Biochemist: The target is the arsenical resistance operon transcriptional repressor ArsD, from Bacillota.

Target sequence: MKIMEIYDPAMCCSSGVCGPGVDPELIRVSAVVHNLQKKQFQVSRYNLTSQPDAFVAGPLVGQLLAEKGPQVLPLIIVDGQVVKESAYPSNDEFVQWTGLTEEELVAKPRIRLECFAGEHRSGF

Starting minibinder: SRALRRIARAGGRGSPRFIRAYRVYIRLLEYATDFFRRQGDFRELRRWERRLDRALARAVLGQ

Predicted complex (target, then binder):
């Protein structure tokens, strides 16, 4: 796999109004996508409410939306082929398409505190 | 929409590609409007309703 495209349904994360709680599936998918990008996979996500042009521009996605309607979202495309409709990929599906281990796929971002508080006090 | 303008320049507003893309655009506007209605986000609902109304008016006028 070289290129993955994820066409998200409408969501209100930018408005701060997202219902009663945090969606664990969206958190999982976002973490996986971040880890894939760190491994140099070309993974793009398109948000319907902020990027509607992405949904109408291409013949593949546009045709699916014309035929099946917005319930086809989320739509997952790998190397120009639709691999999943109406659901986000499972971790096993991400593993299958990427060849990463599950551990690599779900690894948490490492934030090194390379800022040593008062780091310029070495000039003292 | 930038995508719709690009398609119109390439093949014209009467082309099958433009007509299909415009219909998809209308469906997406309807979907987004309904989403914000269900969320109770009346500020966004009003914005998306205006977008939908403009797009429908242009479709009726053959624009």
């Amino acid at each position: 796999m070289k290129i993955m495209e994820i066409y998200d349904p409408a969501m209100c994360c930018s408005s701060g109004v997202c219902g009663p709680g945090v969606d664990p599936e969206l958190i999982r998918v976002s973490a996986v996508v971040h880890n894939l990008q760190k491994k140099q996979f070309q993974v793009s996500r398109y948000n319907l409410t902020s990027q509607p042009d992405a949904f109408v521009a291409g013949p593949l996605v546009g045709q699916l939306l014309a035929e099946k309607g917005p319930q086809v979202l989320p739509l997952i495309i790998v190397d120009g082929q639709v691999v999943k409709e109406s659901a986000y990929p499972s971790n096993d599906e991400f593993v299958q398409w990427t060849g990463l281990t599950e551990e690599e796929l779900v690894a948490k971002p490492r934030i090194r505190l390379e800022c040593f508080a008062g780091e310029h006090r070495s000039g003292f | 929409s930038r995508a719709l303008r690009r398609i119109a320049r390439a093949g014209g507003r009467g082309s099958p590609r433009f007509i299909r893309a415009y219909r998809v655009y209308i469906r997406l506007l309807e979907y987004a409007t309904d989403f914000f209605r269900r969320q109770g986000d009346f500020r966004e609902l009003r914005r998306w309703e205006r977008r939908l109304d403009r797009a429908l008016a242009r479709a009726v006028l053959g624009q």

Structural biologist: All structures and binding effects here are predictions, not measurements.

Biochemist: What do Arg20→Glu and Gln39→Arg, both in the binder's second helix, do?

Structural biologist: Computed binding is about unchanged, so the starting design remains our template, the best so far and the base for the next replacements. Arg20 grazes the target's Pro59, Gln63 and Ala66, while glutamate grazes only Gln63. Either residue at 39 just brushes target Cys12. Such marginal contacts may leave little to gain or lose.

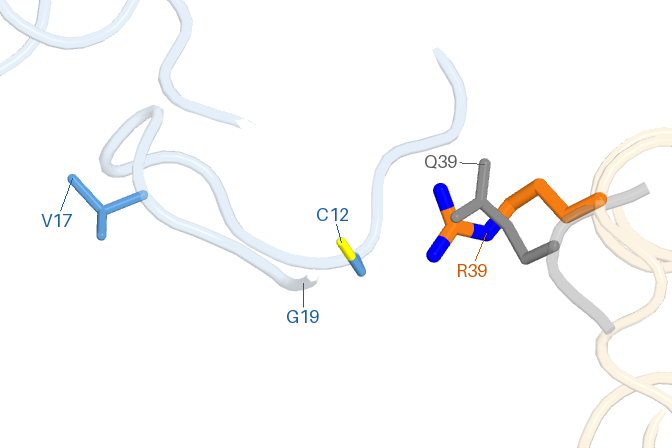
Gln39→Arg near target Cys12, Val17 and Gly19, with the old side chain gray, the new one orange and target residues blue. These views use one predicted model apiece and draw its polar contacts as dashes; some don't hold up in repeat predictions, and the text doesn't count them.

Biochemist: And Ala32→Met, in the same helix?

Structural biologist: Computed binding goes up sharply, and Met32 enters the template. Alanine hardly reaches the target's Thr49, whereas methionine lies against Ala10, Leu48 and Thr49. Its long, flexible, nonpolar side chain probably fills space that alanine leaves empty.

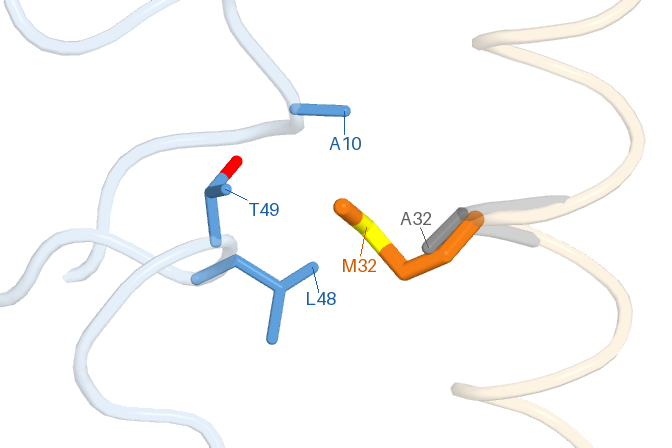
Ala32→Met with target Ala10, Leu48 and Thr49.

Biochemist: What about Glu30→Pro and Gln39→Arg, with Trp48→Phe and Leu61→Ile in the third helix?

Structural biologist: This design is predicted to bind better, and all four replacements carry forward. Arg39 now rests against target Cys12, and Phe48 keeps tryptophan's contact with target Thr49 using a smaller ring. Binder positions 30 and 61 have no lasting contact before or after. No single replacement can take the credit.

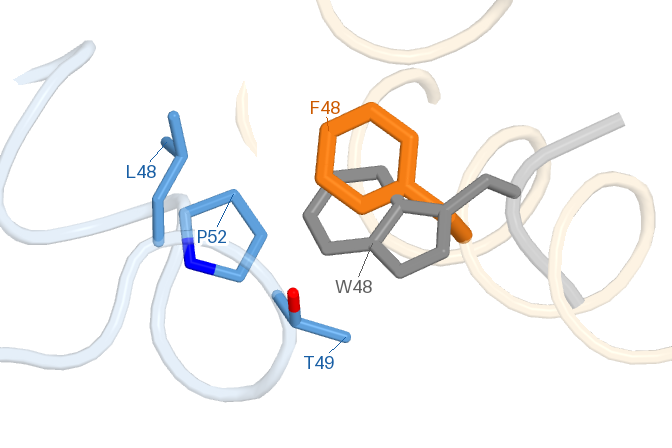
Trp48→Phe with target Leu48, Thr49 and Pro52, the old binder superimposed on the new pose.

Biochemist: How do Phe35→Leu and Arg39→Tyr fare in the second helix?

Structural biologist: They make a poorer predicted binder, so neither stays. Phe35 covers the target's Ala10 and Met11, but leucine reaches only Ala10. Position 39 trades target Cys12 for Val17, and binder Met32 loses target Leu48. Thinner nonpolar packing may be the cost.

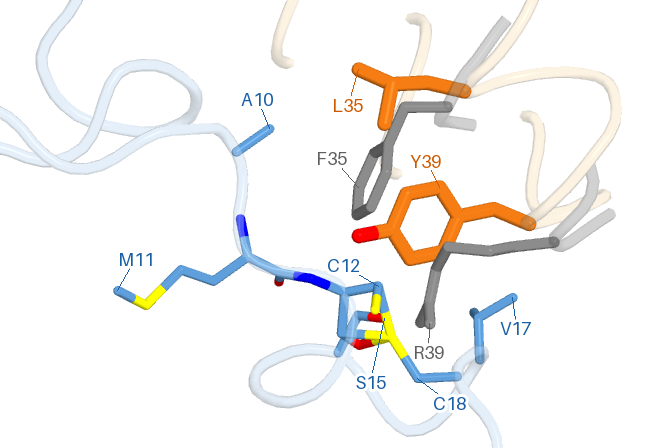
Phe35→Leu and Arg39→Tyr with target Ala10, Met11, Cys12 and Val17.

Biochemist: Suppose that helix takes Arg20→His, Ala21→Phe, Val24→Arg and Leu28→Tyr?

Structural biologist: Computed binding goes far down, and no reliable placement emerges. In the template, Val24 sits against the target's Val56, Gly62, Leu65 and Ala66, and Leu28 against Leu48 and Leu65. Charge and bulk plausibly suit this nonpolar patch badly, though the four effects cannot be separated.

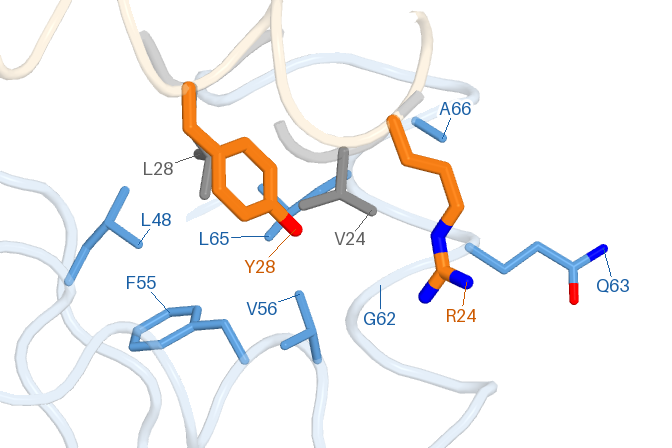
Val24→Arg and Leu28→Tyr with target Leu48, Val56, Gly62, Leu65 and Ala66.

Biochemist: What does Arg27→Ile do alone?

Structural biologist: Predicted binding holds about level, and the template keeps arginine. Arg27, midway along the second helix, hydrogen-bonds to the target backbone at Ala66 and Glu67 and touches Gly69. Isoleucine gives up those bonds but lies against Gly69 and Pro70, which may compensate.

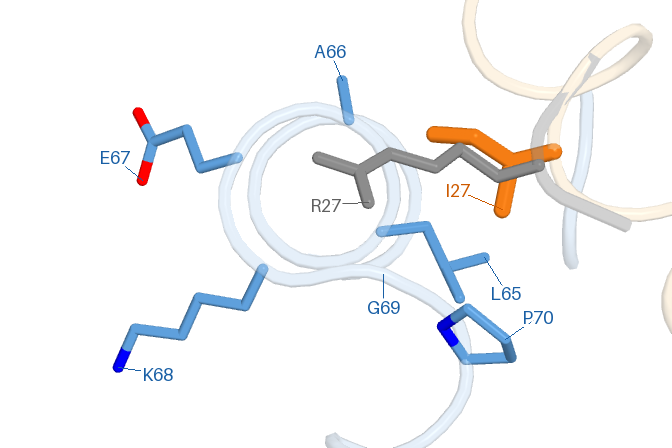
Arg27→Ile with target Ala66, Glu67, Gly69 and Pro70.

Biochemist: And Arg27→Tyr and Arg39→Leu, plus Leu52→Asn and Ala55→Leu in the third helix?

Structural biologist: That design is predicted to bind much worse, with a pose too uncertain to read contacts from. The template's Ala55 nestles against target Pro52, Asp53 and Val56, with binder Leu52 nearby. Crowding or added polarity there could hurt, as could replacing either arginine.

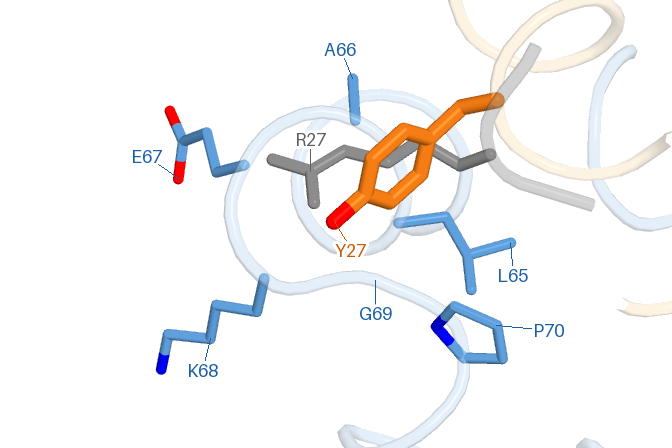
Arg27→Tyr beside the target stretch from Leu65 to Pro70.

Biochemist: What happens with Arg13→Leu, in a binder loop, and Arg27→Asn?

Structural biologist: The modelled interface improves, and both join the template. Position 27 still touches target Gly69, but its hydrogen bonds shift from the backbone of Ala66 and Glu67 to that of Leu65 and Ala66. A short amide may fit there more neatly. Position 13 has no persistent contact either way, though an indirect contribution remains possible.

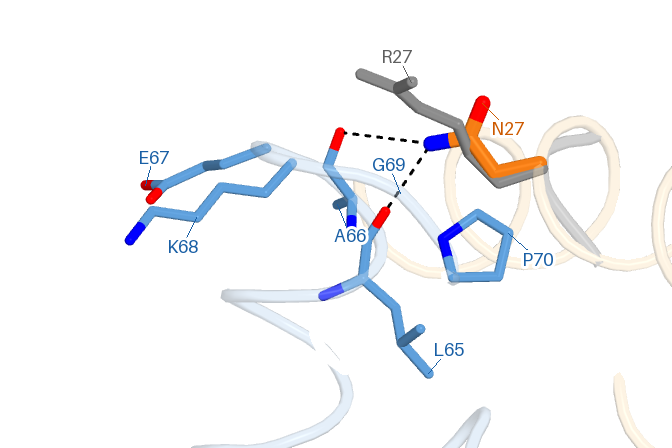
Arg27→Asn with target Leu65, Ala66, Glu67 and Gly69.

Biochemist: How about Leu28→Val, Phe35→Tyr, Arg51→Glu and Ala55→Leu, across both helices?

Structural biologist: Computed binding goes down steeply. Val28 keeps target Leu48 but loses Leu65, and Glu51 lacks arginine's hydrogen bond to the target's Thr49 backbone. Tyr35 adds a bond to the backbone of target Cys12, while Leu55 keeps alanine's partners. The losses may outweigh that gain, but none is isolated.

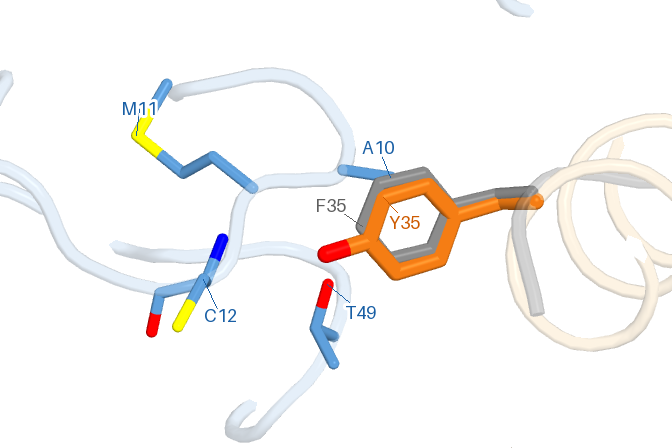
Phe35→Tyr with target Ala10, Met11, Cys12 and Thr49.

Biochemist: And Arg20→Phe by itself?

Structural biologist: It gives a much poorer predicted binder. In this template, Arg20 hydrogen-bonds to the target's Pro59 backbone and touches Gly62. Phenylalanine instead lies on Gly62, Gln63 and Ala66, while binder Val24 loses target Val56, Gly62 and Leu65. Since glutamate is tolerated in the first design, the ring's disturbance of Val24 is a likelier cause than lost charge.

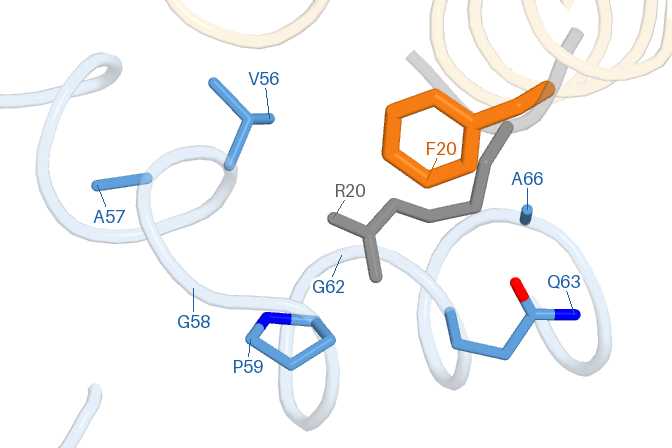
Arg20→Phe with target Val56, Pro59, Gly62, Gln63 and Ala66.

Biochemist: What comes of Leu28→Ile with Tyr31→Leu, in the second helix?

Structural biologist: The modelled interface deteriorates greatly. Tyr31 hydrogen-bonds to the target's Ala10 backbone and contacts Ala10, Leu48 and Pro70; leucine retains only Pro70. Ile28 merely skims target Leu48 and Leu65. Both the missing phenol ring and the altered branching at 28 probably loosen the fit.

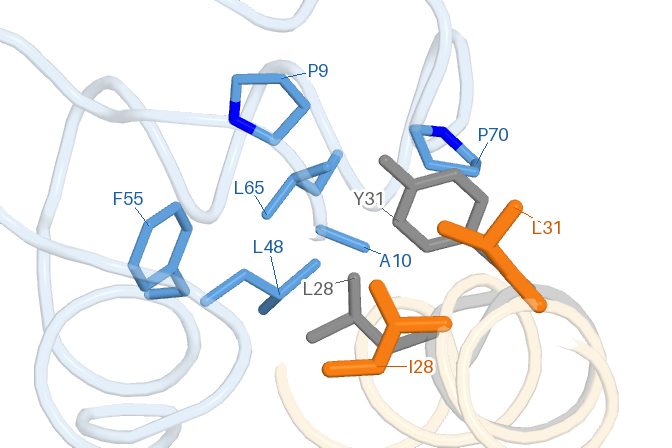
Tyr31→Leu and Leu28→Ile with target Ala10, Leu48, Leu65 and Pro70.

Biochemist: What about Ala21→Leu, earlier in that helix?

Structural biologist: It is predicted to bind far worse. Either side chain only brushes target Val56, although binder Ala55 loses its contact with that residue. Extra bulk might shift the binder's helices, but the contacts don't explain so large a drop.

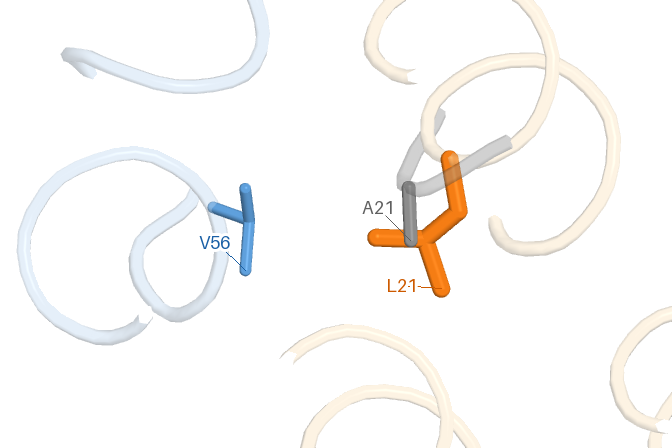
Ala21→Leu beside target Val56.

Biochemist: And Ala21→Arg with Arg39→Gln?

Structural biologist: Computed binding again goes far down. Arg21 gains contact with the target's Val56 and Ala57, including a hydrogen bond to the Ala57 backbone, yet binder Ala55 loses target Pro52. Position 39 stays marginal. Together with the leucine result, this suggests that 21 needs to be small, even when a longer residue adds contacts.

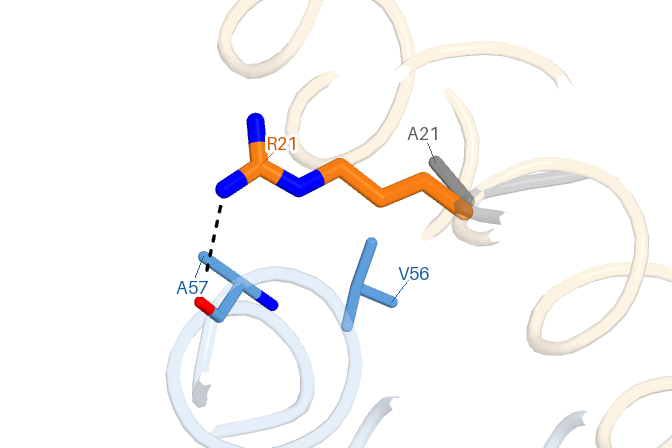
Ala21→Arg with target Val56 and Ala57.

Biochemist: How does a design with Arg20→Glu, Leu28→Ala, Phe35→Ala and Phe48→Ile compare?

Structural biologist: It is a far poorer predicted binder, without a dependable pose. The template's Leu28, Phe35 and Phe48 together cover the target's Ala10, Met11, Leu48, Thr49, Pro52 and Leu65. Shrinking them presumably strips away much of that packing, and glutamate cannot donate Arg20's hydrogen bond.

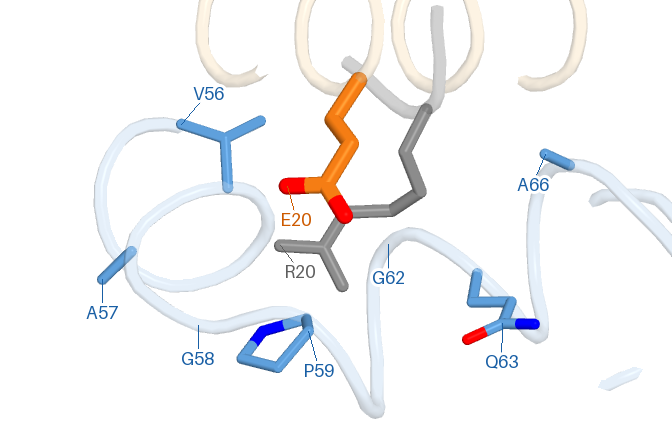
Arg20→Glu with target Pro59, Gly62, Gln63 and Ala66.

Biochemist: What do Met32→Leu and Phe48→Tyr do?

Structural biologist: The modelled interface deteriorates sharply. Leu32 holds target Leu48 but loses Ala10 and Thr49. Binder Tyr48 keeps the ring's contacts with target Thr49 and Pro52 and adds a hydrogen bond to the Leu48 backbone. Losing methionine's reach seems the likelier cause, although the hydroxyl may carry its own cost.

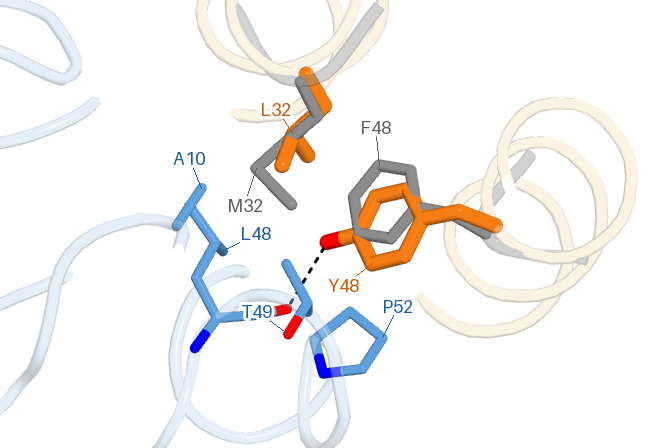
Met32→Leu and Phe48→Tyr with target Ala10, Leu48, Thr49 and Pro52.

Biochemist: And Leu52→Met alone?

Structural biologist: Computed binding goes down a long way. Methionine presses on the target's Pro52 and Val56, which leucine only grazes. However, binder Phe48 loses target Thr49, Ala55 loses target Pro52, and Arg51's hydrogen bond moves from target Thr49 to Ser50. One closer contact seems to unseat its neighbours along the third helix.

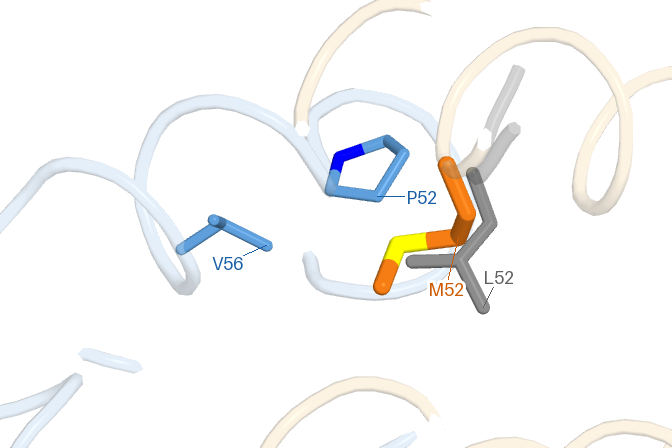
Leu52→Met with target Pro52 and Val56.

Biochemist: Suppose the replacements are Tyr31→Met, Arg39→Val, Phe48→Tyr and Leu52→Val?

Structural biologist: The design is predicted to bind much worse, and its position on the target is unclear. Methionine can supply neither Tyr31's ring nor its hydrogen bond to target Ala10. That is a plausible cause, but the other replacements may contribute.

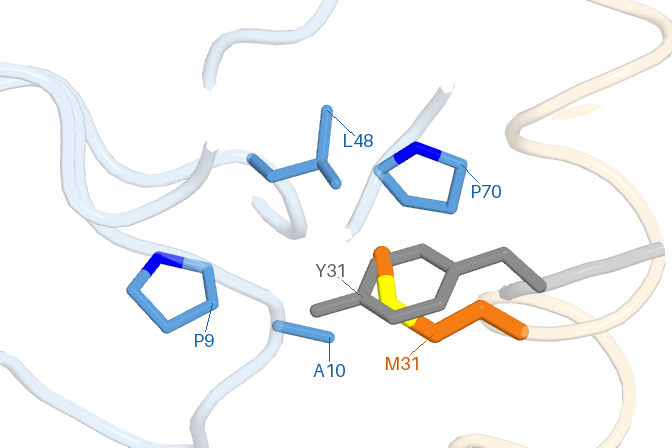
Tyr31→Met with target Pro9, Ala10, Leu48 and Pro70.

Biochemist: What about Arg20→Glu, Arg23→Ile, Asn27→Gln and Phe35→Val, all in the second helix?

Structural biologist: They make a much poorer predicted binder. Glu20 loses the hydrogen bond to target Pro59, Gln27 bonds to target Ala66 but no longer Leu65, and Val35 misses target Met11. Ile23 touches target Ala66 as arginine does. Several losses probably add up.

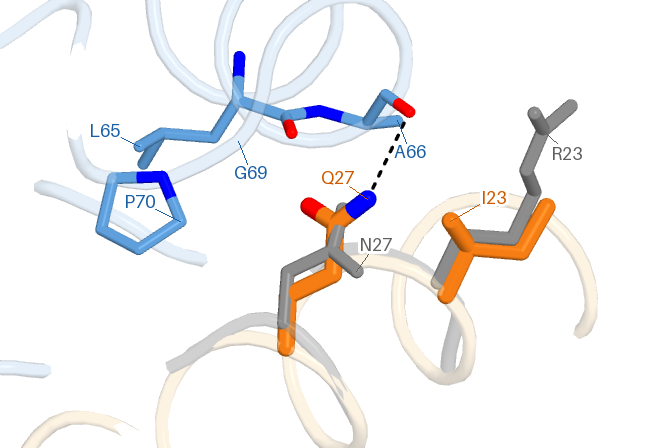
Asn27→Gln and Arg23→Ile with target Leu65, Ala66, Gly69 and Pro70.

Biochemist: And Tyr31→Phe, Phe35→Ile, Ala55→Asn and Leu56→Phe?

Structural biologist: Computed binding goes down heavily, leaving no trustworthy pose. Phe31 lacks the hydroxyl for bonding to target Ala10, Ile35 lacks the ring that reaches target Met11, and binder positions 55 and 56 grow beside target Val56. Any of these could matter.

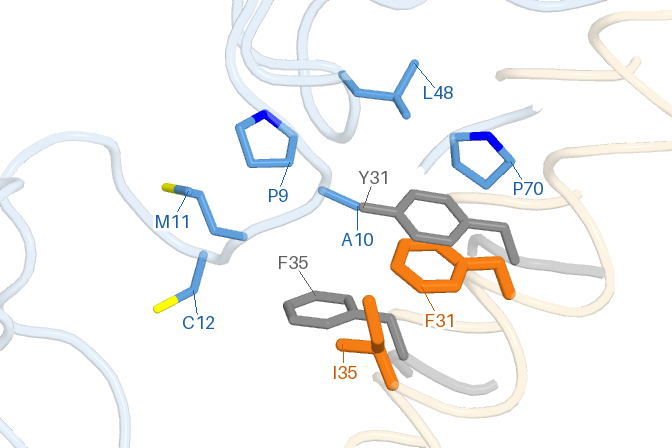
Tyr31→Phe and Phe35→Ile with target Ala10, Met11, Leu48 and Pro70.

Biochemist: Which design is best overall?

Structural biologist: The template carrying Arg13→Leu, Arg27→Asn, Glu30→Pro, Ala32→Met, Gln39→Arg, Trp48→Phe and Leu61→Ile. It is predicted to bind far better than the start, with a confidently modelled interface.

Its sequence: SRALRRIARAGGLGSPRFIRAYRVYINLLPYMTDFFRRRGDFRELRRFERRLDRALARAVIGQ

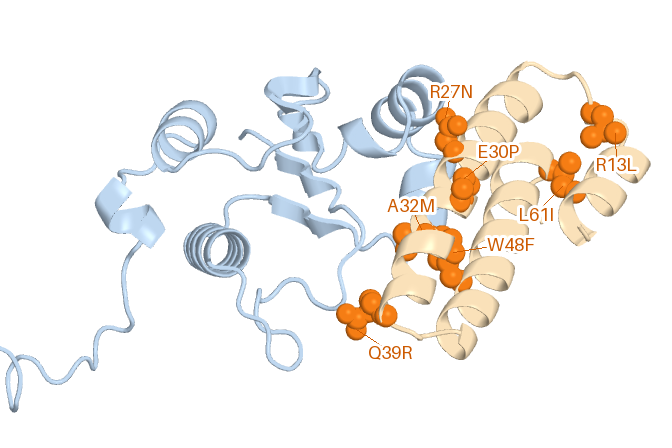
The whole final complex, with the target pale blue, the binder pale orange and side chains that differ from the start as orange spheres.

Biochemist: So what does this target want from a binder?

Structural biologist: The predictions favor a closely fitted nonpolar face on the second helix. Compact Val24 and longer Leu28 meet the target around Leu65, while Tyr31, Met32 and Phe35 gather around its Ala10, Met11 and Leu48. A long, flexible side chain at 32 is the only gain traced to a single replacement. Support for aromatic rings at 31 and 35 comes from combined changes.

They also favor hydrogen-bond donors facing the target backbone, as with binder Arg20, Asn27, Tyr31 and Arg51, though 27 tolerates isoleucine. On the third helix, aromatic Phe48 and small Ala55 flank target Pro52, and Arg58 forms a salt bridge with target Asp53.

They disfavor enlarging binder Ala21, phenylalanine at 20, methionine at 52, and designs that trim positions 28, 31 or 35. Added contacts can accompany worse predicted binding, so judge each replacement by what its neighbours lose as well as by what it gains.